The target is 3-oxoadipate enol-lactonase from Pseudoduganella.

Target sequence: MPVVHLDGVAIHFETAGDRRRPCLLLSNSLGTDLSMWDAQTDALASAYFVVRYDTRGHGRSSSPPGPYTVAQLGGDALALLDHLDIERAHVCGLSMGGVTAQWLAVHAPHRVLKLVLANTAARVGTRDGWMDRAASVRSGGLDAIAESSASRWFTAGWAAANAAIAARMADKLRRQDAEGYAACCEALAVADLRGDTTRIAAPTLVIAGRHDPVTTVADGEALCSAIGQSQLAVLEASHISNVEDPASFSAVLRKFLTQRKL

Starting nanobody, numbered sequentially along the chain: QVQLVESGGGMVQPGGSLRLSCAASGFTFSDYIMSWVRRAPGKGPEWVSTISREDGDPYYADSVKGRFTISRDNAKNTLYLQMNSLKPEDTALYYCARKEIIKGLKPAENHWGQGTQVTVSS

The predicted pose of the binder on its target:
Amino acid sequence: MPVVHLDGVAIHFETAGDRRRPCLLLSNSLGTDLSMWDAQTDALASAYFVVRYDTRGHGRSSSPPGPYTVAQLGGDALALLDHLDIERAHVCGLSMGGVTAQWLAVHAPHRVLKLVLANTAARVGTRDGWMDRAASVRSGGLDAIAESSASRWFTAGWAAANAAIAARMADKLRRQDAEGYAACCEALAVADLRGDTTRIAAPTLVIAGRHDPVTTVADGEALCSAIGQSQLAVLEASHISNVEDPASFSAVLRKFLTQRKL
Amino acid sequence: QVQLVESGGGMVQPGGSLRLSCAASGFTFSDYIMSWVRRAPGKGPEWVSTISREDGDPYYADSVKGRFTISRDNAKNTLYLQMNSLKPEDTALYYCARKEIIKGLKPAENHWGQGTQVTVSS
Repeated sequence: MPVVHLDGVAIHFETAGDRRRPCLLLSNSLGTDLSMWDAQTDALASAYFVVRYDTRGHGRSSSPPGPYTVAQLGGDALALLDHLDIERAHVCGLSMGGVTAQWLAVHAPHRVLKLVLANTAARVGTRDGWMDRAASVRSGGLDAIAESSASRWFTAGWAAANAAIAARMADKLRRQDAEGYAACCEALAVADLRGDTTRIAAPTLVIAGRHDPVTTVADGEALCSAIGQSQLAVLEASHISNVEDPASFSAVLRKFLTQRKL
Repeated sequence: QVQLVESGGGMVQPGGSLRLSCAASGFTFSDYIMSWVRRAPGKGPEWVSTISREDGDPYYADSVKGRFTISRDNAKNTLYLQMNSLKPEDTALYYCARKEIIKGLKPAENHWGQGTQVTVSS
């Protein structure tokens, strides 16, 4: 499994597809690893060079001391693209990965072809909520947050019908590095891109889950209002909509990536 | 059927002002995010401004911020763009656009009108 070594962090990544195709970079939700994108990789690797990676503090990437910042999360993505000799990529991020993707589109616009912002917002959650979660994880580990993950991430009906998948994802969260997870919470606590989103020039697809309790359809509408060249898709899913409804997610993503500029 | 009809364009000297209107019909206007988009001669469409539905929060491109004001009157199904301190680079065909909110698998295509010409010249 390839790893890129950056200043003070090692980032685990996987690639699929032909290097000569346009690149699609996939950025993760908090508490996941790159396997969250298995369905999208399978659906898109025939037409795109798909690059996915474990966020710092997660999966097989290293966990340098925190707190982290969104600039560090975005810098990791840029360094990965540099390592792969990729000048420009389509960027798709979900939740925390969506905040990372917005940061890239604002601060490194020449590196971004098209932007996909899934189950995210220009400001996700509250400062106090994220700081409380960071403190809770540091004091008690990840068992409690992992046990409640299915109800945050998925609709109840889907989680019941797909209990093995939901359990596997909860177990992956449980096994994360607690300090790395908490450091990402601290990045989200201070992350606020609301003042910057009107500067996103990249053609953008916003994907929202109708039943998402973490980042709502209203959050997606706010992104669409702020980003001039944008569209909104609403899926019948909760927060990790690419896992809950992979067919719809992959279909809207594929269609958007093949559209000509608005 | 959805209709968007822009008006209020014209010729104006640099530094002047114009107010554009967009009359909307065939849909529940208050349910939609609305935008102004412009197309200068020989160029592709450029986003100008967007106003959210309900509360009407405005958003602007950097090139027009501080000079243009977007507003909506949901009772009259009308979108407005007040354009002050006009510059020659504001010369364009201005379109009113309805932003779609796509439910399910299909992204909706935007609807826009025929446009109204704004010409800023000495």

Every structure and outcome here reflects a computed view of the interface, not a laboratory measurement.

The first step makes Ile33→Tyr + Lys99→Ile in the binder. Ile33 (CDR1) grazes target Glu221 and Ser225, while Lys99 (CDR3) hydrogen-bonds to target Ser230 and the backbone of Cys224 and Ile227. Predicted engagement of the target wanes sharply, and the starting sequence remains the working design. The variant cannot be placed reliably. Losing the lysine's hydrogen bonds is a plausible cause, although the bulkier tyrosine may contribute.

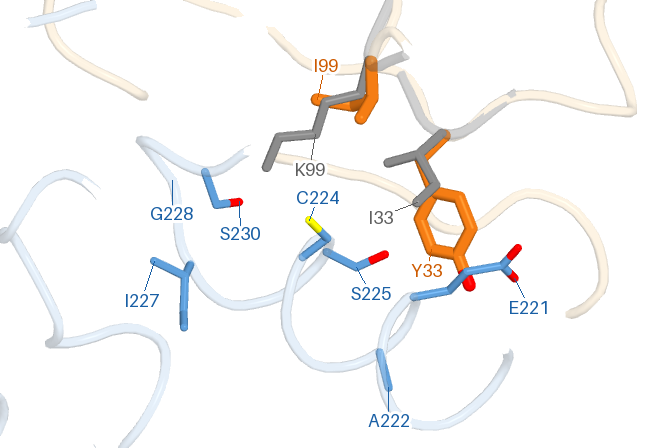
Ile33→Tyr + Lys99→Ile laid onto the earlier pose, with old side chains gray, new ones orange, and target residues including Cys224, Ser225 and Ser230 blue. These views use one predicted model apiece and draw its polar contacts as dashes; a bond that most other predictions lack is treated as absent in the text.

Lys103→Tyr replaces a CDR3 residue with no lasting target contact. With it in place, predicted binding is stronger than for the working design, and the replacement is kept. Tyr103 rests against target strand residue Val234, and framework Pro45 gains contact with target Leu262. The ring probably covers the valine better than a flexible, charged chain.

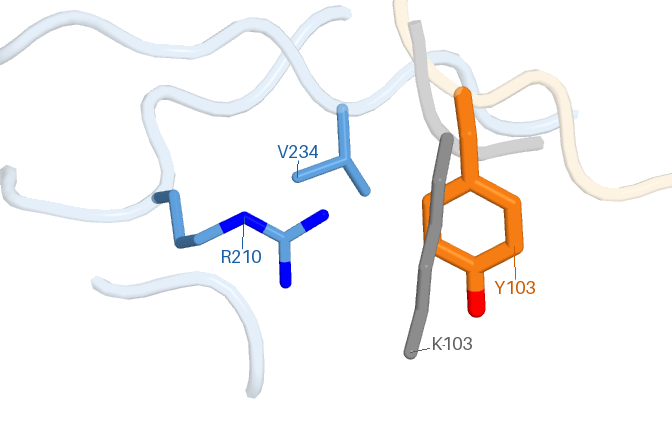
Lys103→Tyr beside target Arg210 and Val234.

Ile102→Thr alters a CDR3 residue that touches target Ala233 and forms backbone hydrogen bonds with Leu232 and Val234. Modelled binding resembles that of the working design, which keeps isoleucine. Threonine preserves these contacts, though binder Ile33 leaves target Glu221 and Ser225. Position 102 appears to work mainly through its backbone.

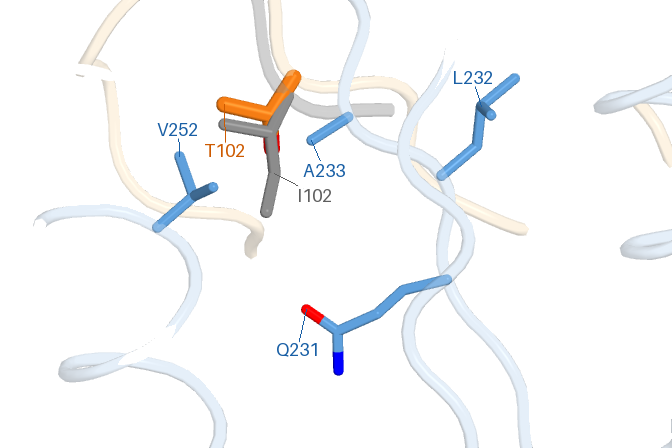
Ile102→Thr with target Gln231, Leu232, Ala233 and Val252.

Leu105→Gly + Ala108→Gly removes CDR3 side chains that respectively lie against target Ser248 and brush Lys255. The change is predicted to help and is carried forward. Gly105 only skims target Ser248, Ala251 and Val252, and Gly108 skims Gln259. Less bulk or more backbone freedom may ease the loop alongside this helix, but neither replacement is tested alone.

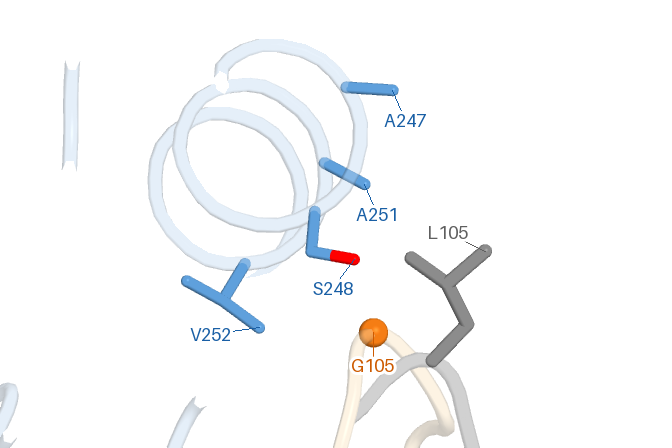
Leu105→Gly near target Ala247, Ser248, Ala251 and Val252.

Pro107→Ile changes a CDR3 residue resting on target Lys255. In silico, affinity improves over the working design, and Ile107 is adopted. It reaches a largely hydrophobic target patch comprising Leu205, Gln231, Val252, Lys255 and Phe256. The backbone of binder Gly108 now bonds to target Gln231 and Leu232, while binder Ile102 loses its Leu232 bond. Better nonpolar burial and release of proline's backbone constraint could both contribute.

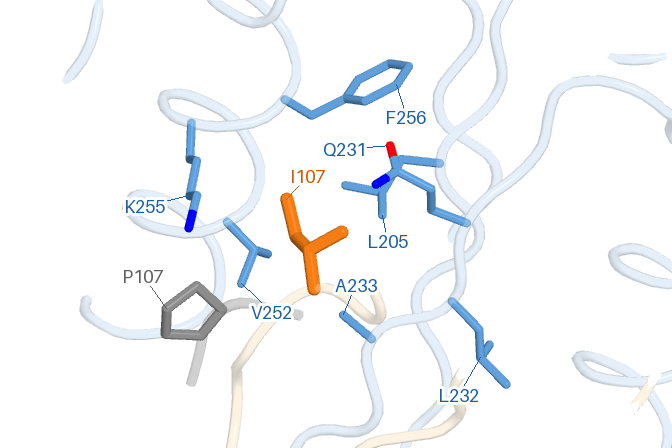
Pro107→Ile, with the old binder laid onto the new pose, among target Leu205, Val252, Lys255 and Phe256.

The next step is Tyr59→Phe + Gly108→Leu. Tyr59 (CDR2) lies against target Thr198, Ser225 and Ala226, and Gly108 makes the backbone bonds just described. The prediction is a much worse binder, and both replacements are dropped. Phe59 keeps the same neighbours, but Leu108 loses those bonds, and binder Ile107 leaves target Leu205 and Gln231. Leucine may distort the loop, though the missing tyrosine hydroxyl could also matter.

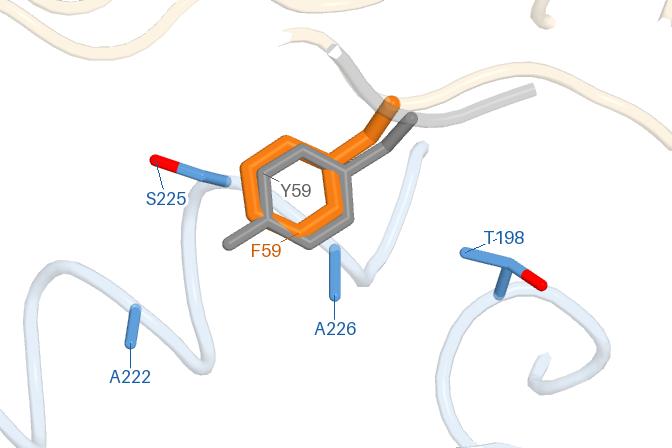
Tyr59→Phe with target Thr198, Ala222, Ser225 and Ala226.

Tyr103→Lys + Ile107→Pro restores two starting residues. Tyr103 currently touches target Arg210 and Val234, and Ile107 covers the hydrophobic patch. Computed engagement falls steeply, so the working design stands. Lys103 scarcely reaches target Val234, and Pro107 retains only Lys255. The lost packing is the likely cause, consistent with the earlier single replacements.

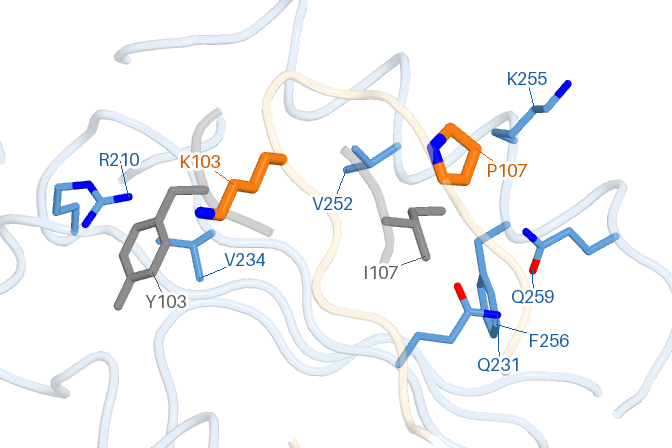
Tyr103→Lys + Ile107→Pro with target Arg210, Val234, Val252, Lys255 and Phe256.

In Ile33→Phe + Arg53→Met, the outgoing isoleucine touches target Ser225 and the CDR2 arginine forms a salt bridge with target Glu221. With this pair in place, expected binding is far weaker than for the working design, and it is discarded. No dependable pose emerges. Methionine cannot pair with the acid, and an aromatic ring at 33 may crowd the helix, but these effects are not separated.

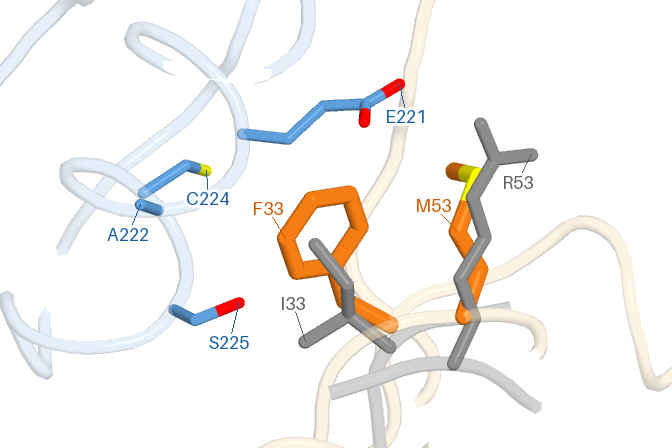
Ile33→Phe + Arg53→Met near target Glu221, Ala222, Cys224 and Ser225.

Gly104→Leu adds a side chain where the CDR3 backbone hydrogen-bonds to that of target Val234. Predicted binding trails that of the working design, so glycine stays. The pose shifts, the bond disappears, and Leu104 only brushes target Val234 and Ser248. Binder Tyr103 also loses target Arg210. Close backbone pairing here probably leaves little room for a side chain.

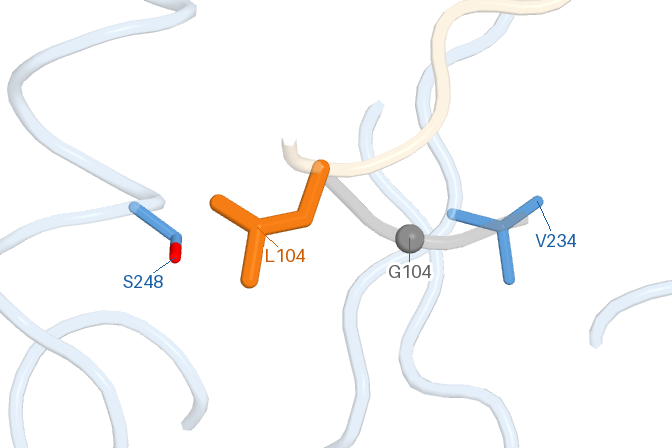
Gly104→Leu beside target Val234 and Ser248.

Ile102→Thr + Gly105→Asn follows. Ile102 now only grazes target Ala233 and Val234, while Gly105 pairs with the Val234 backbone. The change seems to help in the model, and both replacements join the working design. Thr102 bonds to the backbone of target Leu232 and Val234, and binder Glu100 also pairs with Leu232. Asn105 lies against target Ser248 and makes a backbone hydrogen bond to Lys255. The loop may fit the strand better. Because Thr102 alone was neutral in an earlier background, the gain could stem from Asn105 or from the combination.

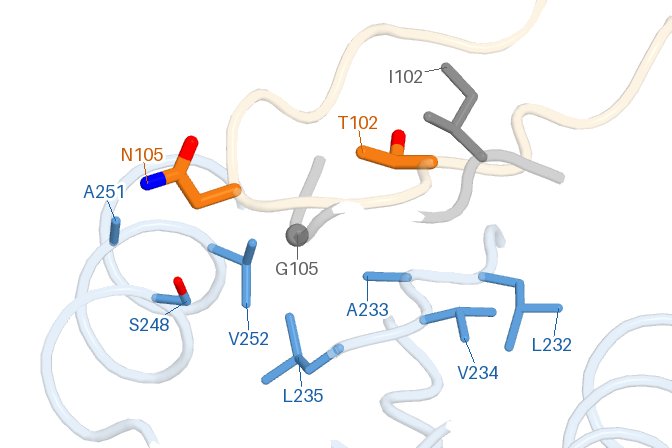
Ile102→Thr + Gly105→Asn with target Leu232, Ala233, Val234 and Ser248.

Gly108→Leu is now made alone, where the glycine backbone bonds to target Gln231 and Gln259. In silico, affinity declines relative to the working design, which keeps glycine. Leu108 holds Gln231 but not Gln259, and binder Asn110 loses its bond to the target Ser230 backbone. As before, leucine may hinder a loop shape that glycine allows.

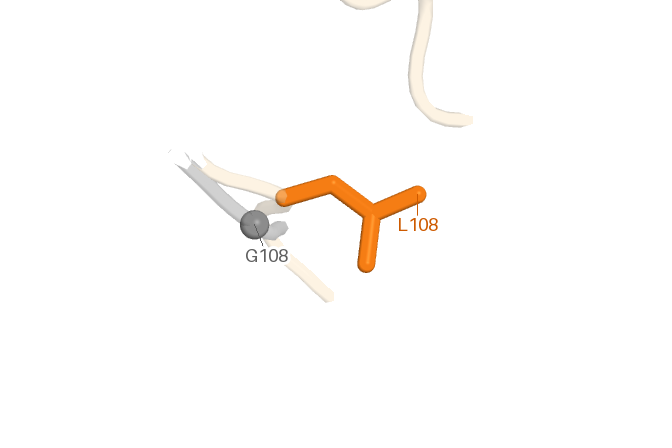
Gly108→Leu, with no target residue near enough to be drawn.

Gly104→Met revisits the glycine paired with the backbone of target Val234. The result is a far worse predicted binder, and it is set aside. Met104 loses the pairing and hardly meets target Arg210 and Val234. New contacts from binder Asn105 to target Leu235 and Glu236 evidently do not compensate. Branched and unbranched side chains both disrupt this bond, suggesting a need for glycine's small size or flexibility.

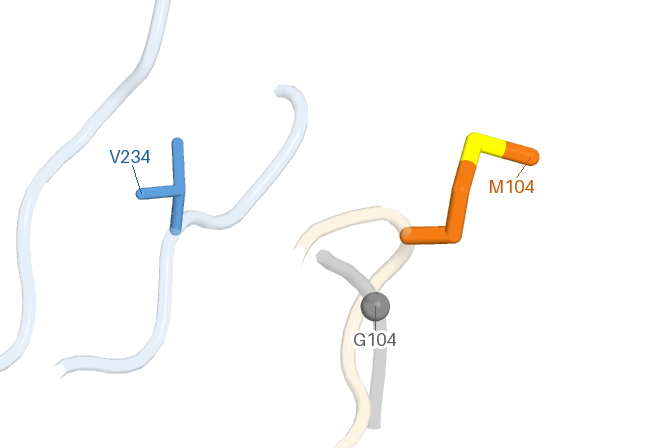
Gly104→Met beside target Val234.

Arg53→Ile + Tyr59→Asp alters the CDR2 residues that respectively pair with target Glu221 and cover Thr198, Ser225 and Ala226. Modelled engagement wanes greatly, and neither replacement is retained. Ile53 merely grazes Glu221, and Asp59 no longer reaches Ser225. Loss of the salt bridge and exchange of an aromatic ring for a short acid may each be costly.

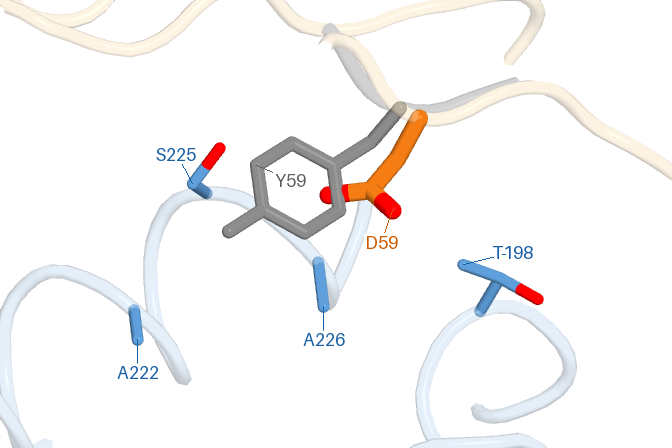
Tyr59→Asp with target Thr198, Ala222, Ser225 and Ala226.

Tyr59→His + Ile107→Val changes the same tyrosine and the isoleucine covering target Val252, Lys255 and Phe256. With both in place, predicted binding is weaker than for the working design, which is unchanged. His59 keeps the tyrosine's partners, but Val107 falls short of target Phe256, and framework Asp62 loses its salt bridge to target Arg199. Either loss could explain the decline.

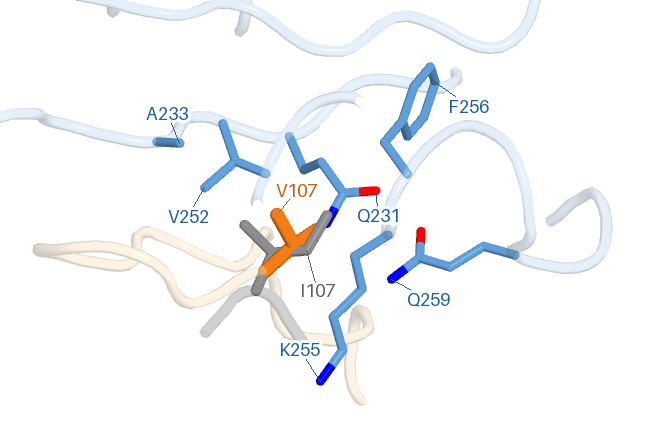
Ile107→Val near target Val252, Lys255 and Phe256.

The best design overall carries Ile102→Thr + Lys103→Tyr + Leu105→Asn + Pro107→Ile + Ala108→Gly. Its interface is confidently modelled, and it is predicted to bind far better than the starting nanobody.

Final sequence: QVQLVESGGGMVQPGGSLRLSCAASGFTFSDYIMSWVRRAPGKGPEWVSTISREDGDPYYADSVKGRFTISRDNAKNTLYLQMNSLKPEDTALYYCARKEITYGNKIGENHWGQGTQVTVSS

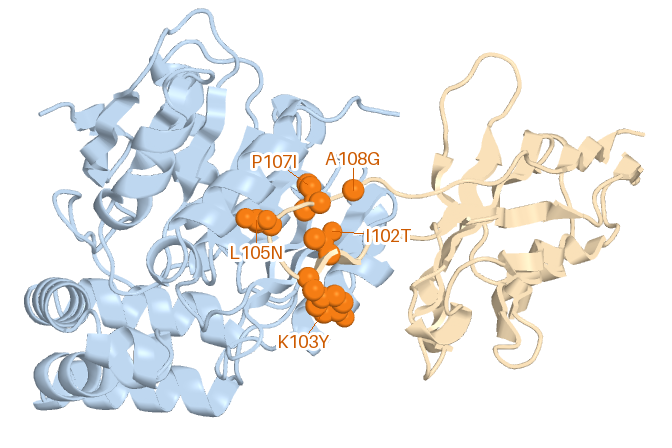
The final complex, with the target pale blue, the binder pale orange, and side chains that differ from the start as orange spheres.

For this target, the predictions favor a CDR3 whose backbone, at Glu100, Thr102 and Gly104, pairs with the target strand from Leu232 to Val234. Around it they favor an aromatic ring at binder position 103, against target Arg210 and Val234, and a hydrophobic side chain at 107 long enough to reach target Phe256. Asparagine at 105 suits the neighbouring helix when combined with Thr102.

The favored designs also retain binder Lys99 for hydrogen bonds around target Cys224 to Ser230, Arg53 and Asp62 opposite target Glu221 and Arg199, and Tyr59 over target Thr198, Ser225 and Ala226. Support for these comes from contacts and paired replacements only, as does the caution against aromatic residues at 33. The clearest things to avoid in the binder are proline at 107 and bulky side chains in place of Gly104 or Gly108.